Antibody Fv substitutions against a DUF5655 domain-containing protein

The site on this DUF5655 domain-containing protein from Hymenobacteraceae posed a mixed chemical problem. Acidic side chains on helices and loops lay beside nonpolar residues and exposed backbone groups, so a binder had to cover hydrophobic surface without leaving buried polar atoms unpartnered.

Target sequence: MWTCPTCAQEFLRTNQTHSCLDKTEEDFLRGKSEVTVGLYRHFLEQYRTIGEFRVHPAKTMISLAKNTRFCSVHQLGRNFIDVCLPLNKVYDNTLCFHKIGHVGDQDINHYVRIYDKEDLNEEVLHYMKMAYDADALKGKSRS

Starting Fv: VH: EVTLKESGPALVKPTQTLTLTCTFSGFSSSPYGTVDGWIRQPPGKALEWLANILKDGRKLYNPSLKNRLTISKDTSKNQVVLTMTNMDPVDTATYYCARSDGRFFGVWGQGTMVTVSS VL: DIQMTQSPSSLSASVGDRVTITCLASEDISINLAWYQQKPGKAPKLLIYAISNLQSGVPSRFSGSGSGTDYTLTISSLQPEDFATYYCQQFDMRRSTFGGGTKVEIK

Here is the predicted structure of the unmutated complex.
């Protein structure tokens, strides 16, 4: 057991590589309304029906990853959450994305704002699966 | 291809309740859901959105008219119904129903003219 | 509530002219902007969705641009069949608002 002298986080290996500025999941949820926390947990539950993944709280956002990051919880608002799905093309004739922006050369960020559990509908789940499956393909290596 | 047709009275007296029905026929291509809406247009004036109903049944209303409007949906009959209470001559307009299977209204009915007069 | 302010309310133009119509949103609407064409006695017809994408069957002389709160419909060379009223619309799952319209008339 090694404790980082800068951030006091504990690790199994001495001098484990990490970011000292990463928050915990609890840090992001602290002070948020029951509505917002409920939406966040419901979102994770719905993603678990698609497949397994790790929750990685970072400095500014909570990432979901299996091989790479396939989703981030971009904002925990007063009565909503914003989630980001990086996809390989623009899906701008859809009901669900309130914002679309570019990040890098290969992925385009698509943002869903969720106010109610019903906002996680068949369309949103389709794009959640699309982002997840794209990451799964990146994890398949030649054998 | 889906088509939409509005039906209801052509003439309504002041203070009465207007009931309009939108009937959908033909094939829908939306795999995820649709938004069905009502829009009106007074003679010579701009389009005014009235109400939407989502596939999941959630309802949205023009805030300036929300106390007068009710939208409902009967999927077994392929119908969307709008009621508007306390009609006034200023509500004289062509009323359209429209459907979105993406972000925007791509399919419109022909419209039905409703005159509010004593 | 989102307000959509469209200008001009009317304009006169000749065949072959370049026509520009603007639409201002009261707040950032991102990609939630469409343009419709309406001819007298007819229902509106979707022209452009998500700011700049032409609907199937719409001539390439129509184009849309803009971002944030400011949006523009352009007709690069006006044709006789383009004399109509044009509406912008903000639409998302929560809200729908039309602009006041721009009537394009023969000069």
């Amino acid at each position: 057991m090694w404790t980082c002298p800068t951030c006091a986080q504990e690790f199994l290996r001495t001098n484990q590589t990490h970011s000292c500025l990463d928050k915990t999941e609890e840090d992001f949820l602290r002070g948020k309304s029951e509505v917002t926390v409920g939406l966040y947990r419901h979102f994770l539950e719905q993603y678990r029906t698609i497949g397994e993944f790790r929750v990685h709280p970072a400095k500014t956002m909570i990432s979901l990853a299996k091989n790479t990051r396939f989703c981030s919880v971009h904002q925990l608002g007063r009565n909503f959450i914003d989630v980001c799905l990086p996809l390989n093309k623009v899906y701008d004739n859809t009901l669900c994305f309130h914002k679309i922006g570019h990040v890098g050369d290969q992925d385009i960020n698509h943002y869903v704002r969720i106010y109610d559990k019903e906002d996680l509908n068949e369309e949103v789940l389709h794009y959640m699966k699309m982002a997840y499956d794209a990451d799964a393909l990146k994890g398949k290596s030649r054998s | 291809e889906v088509t939409l047709k509005e039906s209801g009275p052509a003439l309504v007296k002041p203070t009465q309740t207007l009931t309009l029905t939108c009937t959908f026929s033909g094939f829908s291509s939306s795999p995820y859901g649709t938004v069905d809406g009502w829009i009106r247009q007074p003679p010579g004036k701009a389009l005014e959105w009235l109400a939407n109903i989502l596939k999941d049944g959630r309802k949205l209303y023009n805030p300036s008219l929300k106390n007068r409007l009710t939208i409902s949906k009967d999927t077994s009959k392929n119908q969307v119904v709008l009621t508007m209470t306390n009609m006034d001559p200023v509500d004289t307009a062509t009323y359209y129903c429209a459907r979105s299977d993406g972000r925007f209204f791509g399919v419109w009915g022909q419209g039905t003219m409703v005159t509010v007069s004593s | 509530d989102i307000q959509m302010t469209q200008s001009p309310s009317s304009l006169s133009a000749s065949v072959g002219d370049r026509v520009t119509i603007t639409c201002l949103a009261s707040e950032d609407i991102s990609i939630n902007l469409a343009w419709y064409q309406q001819k007298p006695g007819k229902a509106p017809k979707l022209l452009i969705y998500a700011i700049s994408n032409l609907q199937s069957g719409v001539p390439s002389r129509f184009s849309g641009s803009g971002s944030g709160t400011d949006y523009t419909l352009t007709i690069s060379s006006l044709q006789p069949e383009d004399f109509a009223t044009y509406y912008c619309q903000q639409f998302d799952m929560r809200r729908s608002t039309f602009g006041g319209g721009t009537k394009v008339e023969i000069k």

All structures were computer models, and all binding outcomes were predicted from them rather than measured. HC and LC mark the binder's heavy and light chains, and residues are numbered sequentially along each chain, not by an antibody scheme.

Trial 1. Introducing HC Y32L improved predicted binding over the starting design. In CDR-H1, the tyrosine had rested against target E122, E123 and H126 and hydrogen-bonded to the histidine. Leucine gave up that bond but touched all three residues, while the HC D101 backbone gained a hydrogen bond to target N93. A smaller aliphatic group apparently sufficed against this helix, and the variant became the current lead.

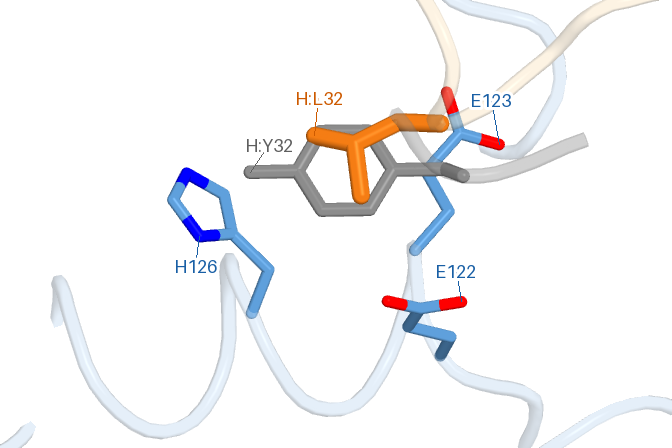
HC Y32L is shown with the old side chain in gray, the new one in orange, and target E122, E123 and H126 in blue. Dashes in these pictures mark polar contacts in a single prediction; the text counts only contacts that most of the models share.

Trial 2. Once HC R103K was added, binding was expected to increase relative to the current lead. Like arginine, lysine at this CDR-H3 position lay against target T94 and hydrogen-bonded to the backbone of target T94 and F97. It also touched target L95 and bonded through its own backbone to target N93. The more compact cation may have fitted this loop better, and it was carried forward.

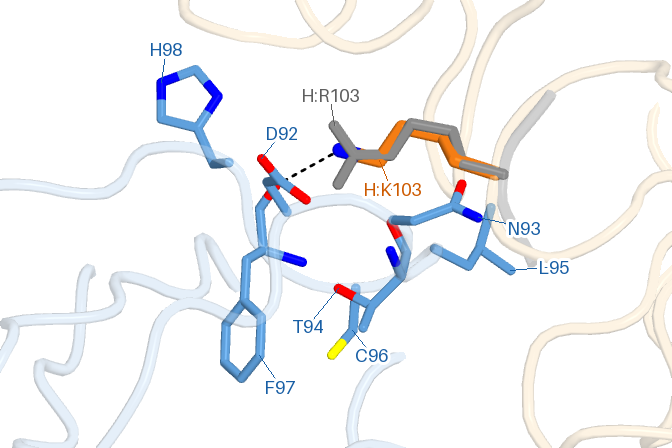
HC R103K is shown with target residues D92 through H98.

Trial 3. With LC I29S, predicted binding ranked far below that of the current lead. Neither residue made steady target contact from this CDR-L1 position, yet HC L32 lost its contact with target E123. Direct contacts did not explain so large a drop, although isoleucine may have supported the loop from within.

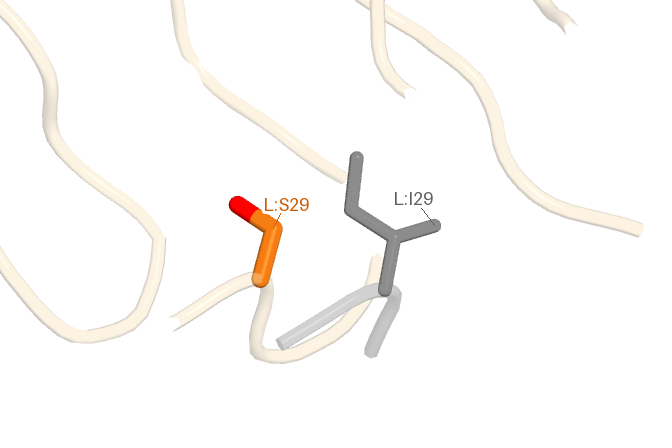
LC I29S is shown, with no target residue near enough to draw.

Trial 4. Introducing HC G102S weakened predicted binding. The CDR-H3 glycine had only grazed target N93, whereas serine hydrogen-bonded to it and lay against both it and target T94. However, the bond between the HC D101 backbone and target N93 disappeared, suggesting that the added side chain disturbed the loop's fit.

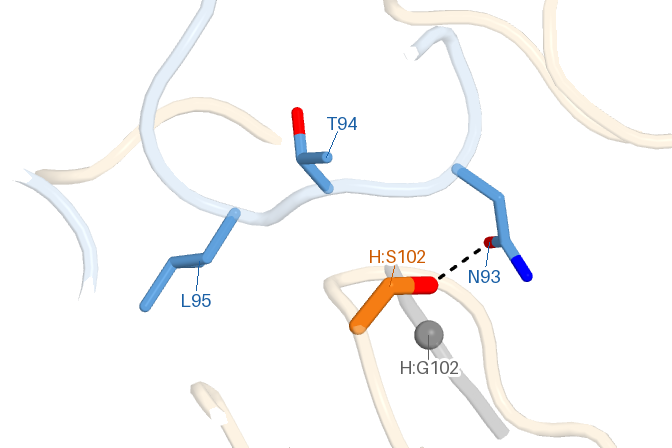
HC G102S is shown with target N93, T94 and L95.

Trial 5. For HC R58N, binding was expected to fall sharply relative to the current lead. The CDR-H2 arginine had formed a salt bridge with target D119, which a short, neutral asparagine could not reproduce. That loss was a plausible cause, but the variant could not be placed reliably on the target.

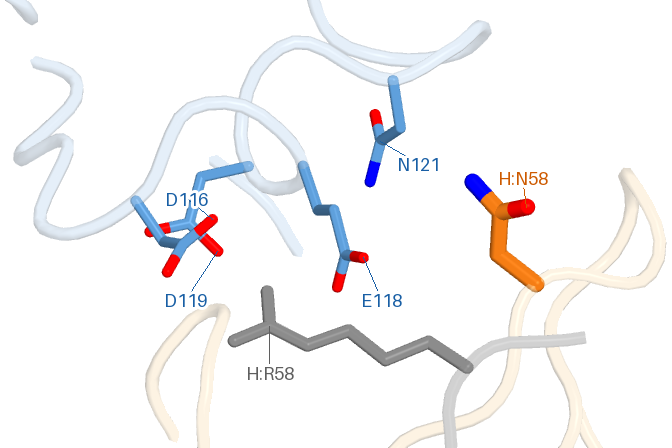
HC R58N is shown with target D116, E118, D119 and N121.

Trial 6. With HC F104S, the binder ranked far below the current lead in predicted binding. The phenylalanine had made only marginal contact with target N93, and the serine variant had no dependable binding geometry. Target contacts thus offered little explanation; the ring may instead have braced CDR-H3 or the pairing of the two chains.

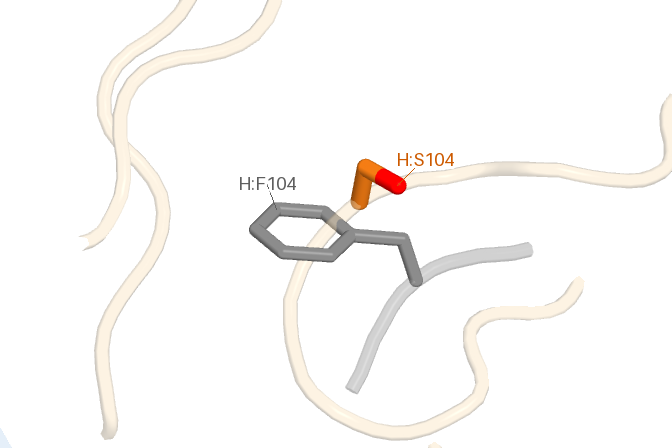
HC F104S is shown, with no target residue within drawing range.

Trial 7. Introducing LC N32Y greatly weakened predicted binding. The CDR-L1 asparagine had lightly brushed target F97 and H98, and with tyrosine the arrangement of the complex became uncertain. There may have been too little room for an aromatic ring beside this stretch of the target.

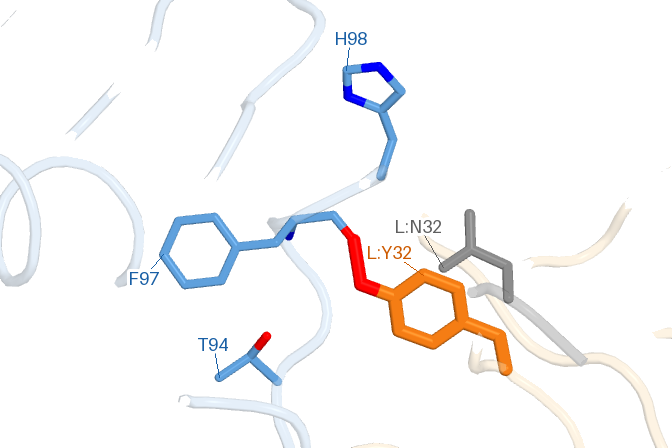
LC N32Y is shown with target T94, F97 and H98.

Trial 8. Once LC I31Q was made, binding was expected to decrease steeply. The CDR-L1 isoleucine had formed a hydrophobic contact with target I100, while the glutamine variant gave no trustworthy model of the complex. A flexible polar amide was probably a poor partner for that nonpolar strand residue.

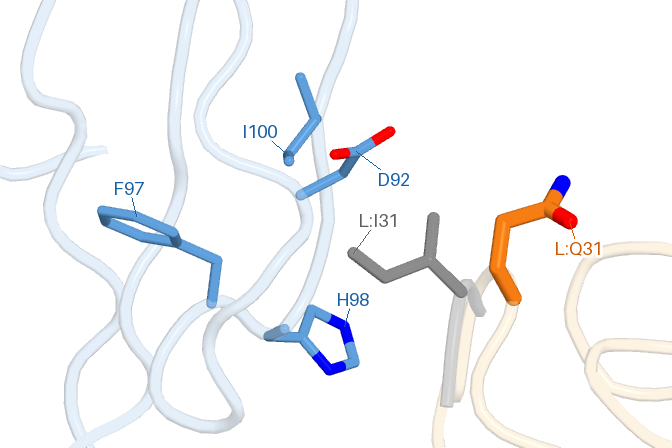
LC I31Q is shown with target D92, F97, H98 and I100.

Trial 9. With LC D92V, predicted binding ranked below that of the current lead. The CDR-L3 aspartate had scarcely reached target L95, and valine made no persistent contact. LC M93 shifted from target L95 to target R113 and Y115, while LC R94 lost its packing against that tyrosine. The cost therefore seemed indirect, arising through the neighboring residues.

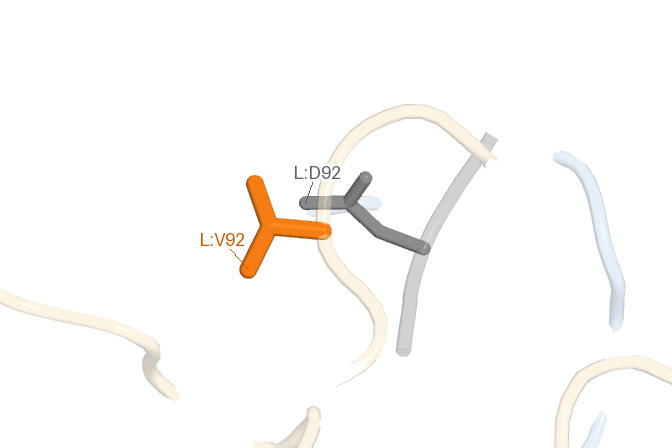
LC D92V is shown with the old binder laid onto the new pose and no target residue near enough to draw.

Trial 10. Introducing HC G102A weakened computed binding. Alanine lay against target N93 and T94, where glycine had only skimmed the former, so the contacts alone did not account for the decline. CDR-H3 may have needed a backbone conformation most accessible to glycine.

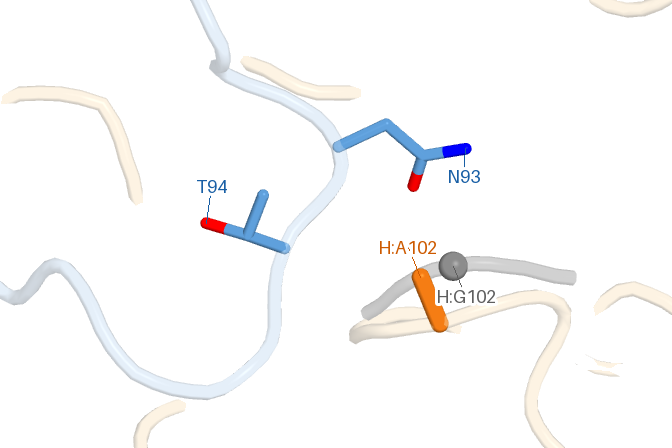
HC G102A is shown with target N93 and T94.

Trial 11. For HC G33R, binding was expected to drop far below that of the current lead. The CDR-H1 glycine had sat just within reach of target L95 and E123, and the variant's position on the target was unresolved. Despite the nearby negative charge, arginine was probably too bulky for this space or strained the loop.

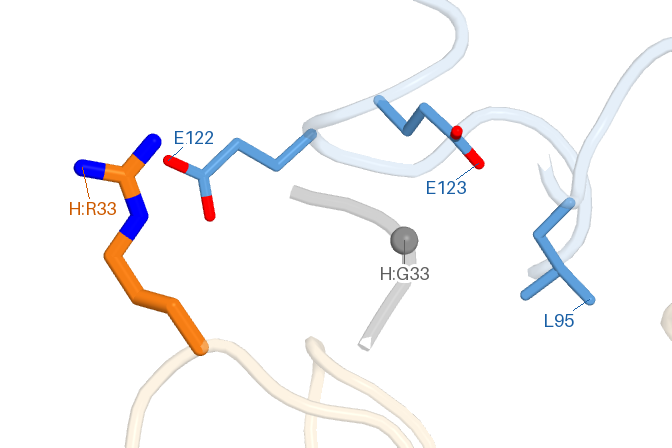
HC G33R is shown laid onto the earlier design's pose, with target L95, E122 and E123.

Trial 12. With HC G102T, modeled binding ranked far below that of the current lead. Threonine touched and hydrogen-bonded to target N93, but HC D101 lost its backbone bond to that residue and HC L32 lost contact with target E122. All three replacements of this glycine had added contacts yet fared worse, and the β-branched one cost most, consistent with tight steric or backbone constraints.

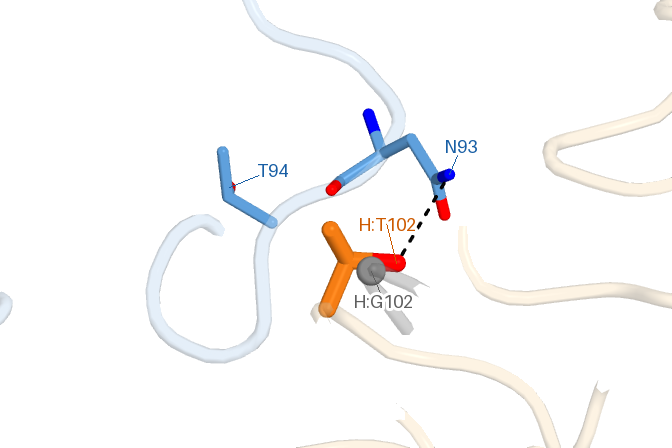
HC G102T is shown with target N93 and T94.

Trial 13. Introducing HC R58T severely weakened predicted binding. The salt bridge to target D119 gave way to glancing contacts with target E118 and N121. HC D56 gained a hydrogen bond to the target E122 backbone, but HC V35 lost contact with target L95. Together with the asparagine result, this suggested a need for arginine's charge, reach or both.

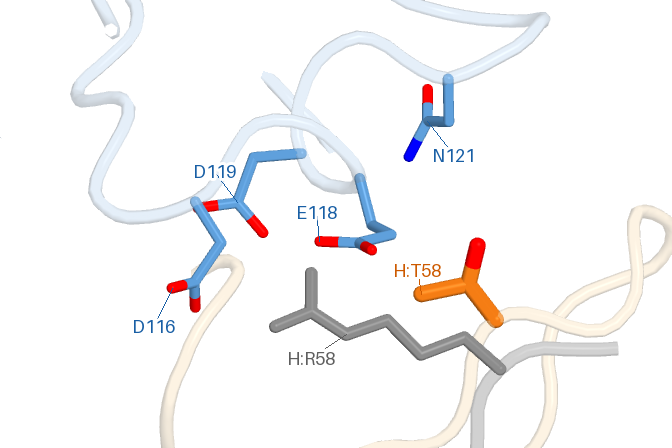
HC R58T is shown with target D116, E118, D119 and N121.

Trial 14. Once LC S30G was made, binding was expected to increase relative to the current lead. The CDR-L1 serine had hydrogen-bonded to the target H98 backbone and touched target K99, whereas glycine only grazed the histidine. However, LC I31 gained a backbone-to-backbone hydrogen bond with target H98, and LC N32 settled against the same residue, although HC K103 lost contact with target L95. Glycine probably let the loop fit the strand more closely, and the substitution was retained.

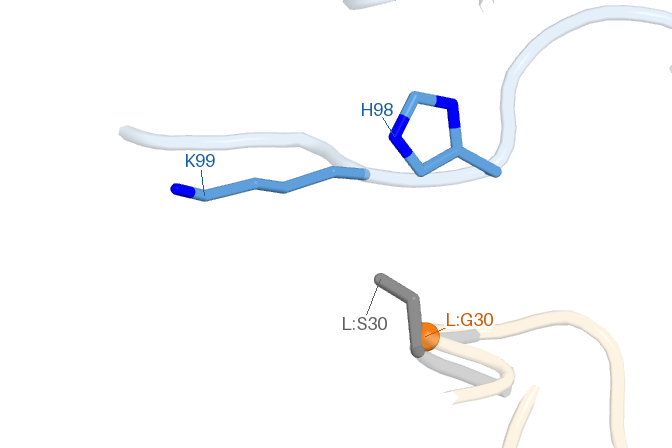
LC S30G is shown with target H98 and K99.

Trial 15. With LC F91L, predicted binding ranked about level with that of the current lead. The CDR-L3 phenylalanine had rested on target L95, which leucine hardly reached. HC K103 regained contact with that residue and HC D56 touched and hydrogen-bonded to target N121, perhaps offsetting the loss. The current lead kept phenylalanine.

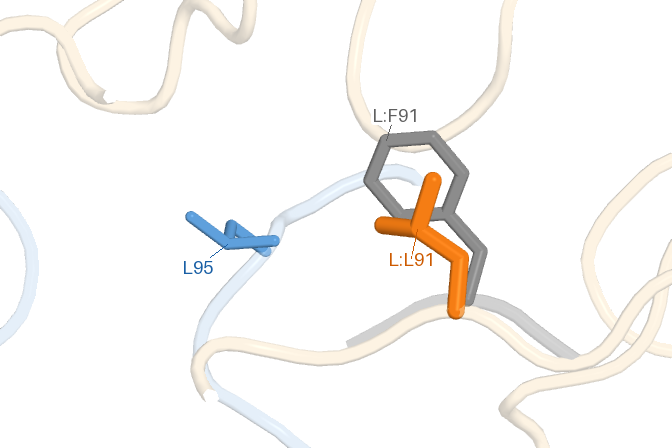
LC F91L is shown with target L95.

Trial 16. Introducing LC R94G greatly weakened predicted binding. The CDR-L3 arginine had lain against target Y115 and formed salt bridges with target D116 and D119, while glycine made no lasting contact. LC R95 took over both bridges and HC K103 reached target L95, but HC L32 lost its packing against target E122, as did LC I31 and LC N32 against target H98. Recruiting the neighboring arginine may have pulled the wider interface out of alignment.

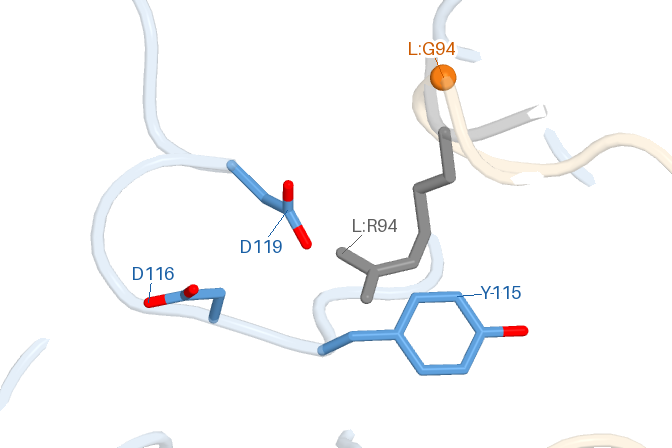
LC R94G is shown with target Y115, D116 and D119.

The best design overall combined HC Y32L, HC R103K and LC S30G, the only substitutions carried forward. It ranked far above the starting design in predicted binding, and its interface was modeled with confidence.

Final Fv: VH: EVTLKESGPALVKPTQTLTLTCTFSGFSSSPLGTVDGWIRQPPGKALEWLANILKDGRKLYNPSLKNRLTISKDTSKNQVVLTMTNMDPVDTATYYCARSDGKFFGVWGQGTMVTVSS VL: DIQMTQSPSSLSASVGDRVTITCLASEDIGINLAWYQQKPGKAPKLLIYAISNLQSGVPSRFSGSGSGTDYTLTISSLQPEDFATYYCQQFDMRRSTFGGGTKVEIK

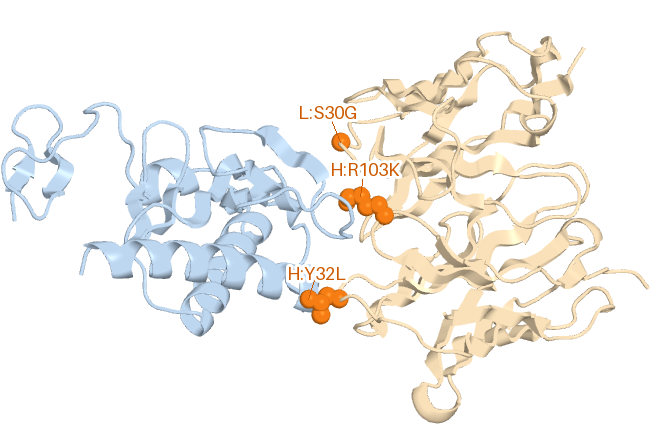
The final complex is shown with the target in pale blue, the binder in pale orange, and side chains that differ from the start as orange spheres.

Against this target, the predictions favored long, positively charged side chains at HC R58 and LC R94, both paired with target D116 and D119. They preferred lysine to arginine at HC 103, facing the backbone of target T94 and F97, and leucine to tyrosine at HC 32, against the helix bearing target E122, E123 and H126. Nonpolar contacts came from LC I31 on target I100 and from HC V35, HC L54, LC F91 and LC M93 around target L95, with leucine tolerated at LC 91. Glycine was favored at LC 30, HC 33 and HC 102, probably to let the loops fit closely. The predictions argued against neutralizing either arginine, making LC I31 polar, placing a bulky ring at LC 32, or replacing LC D92 with valine. They also favored keeping the hydrophobic LC I29 and HC F104, which may have supported the binding loops despite making little or no contact with the target.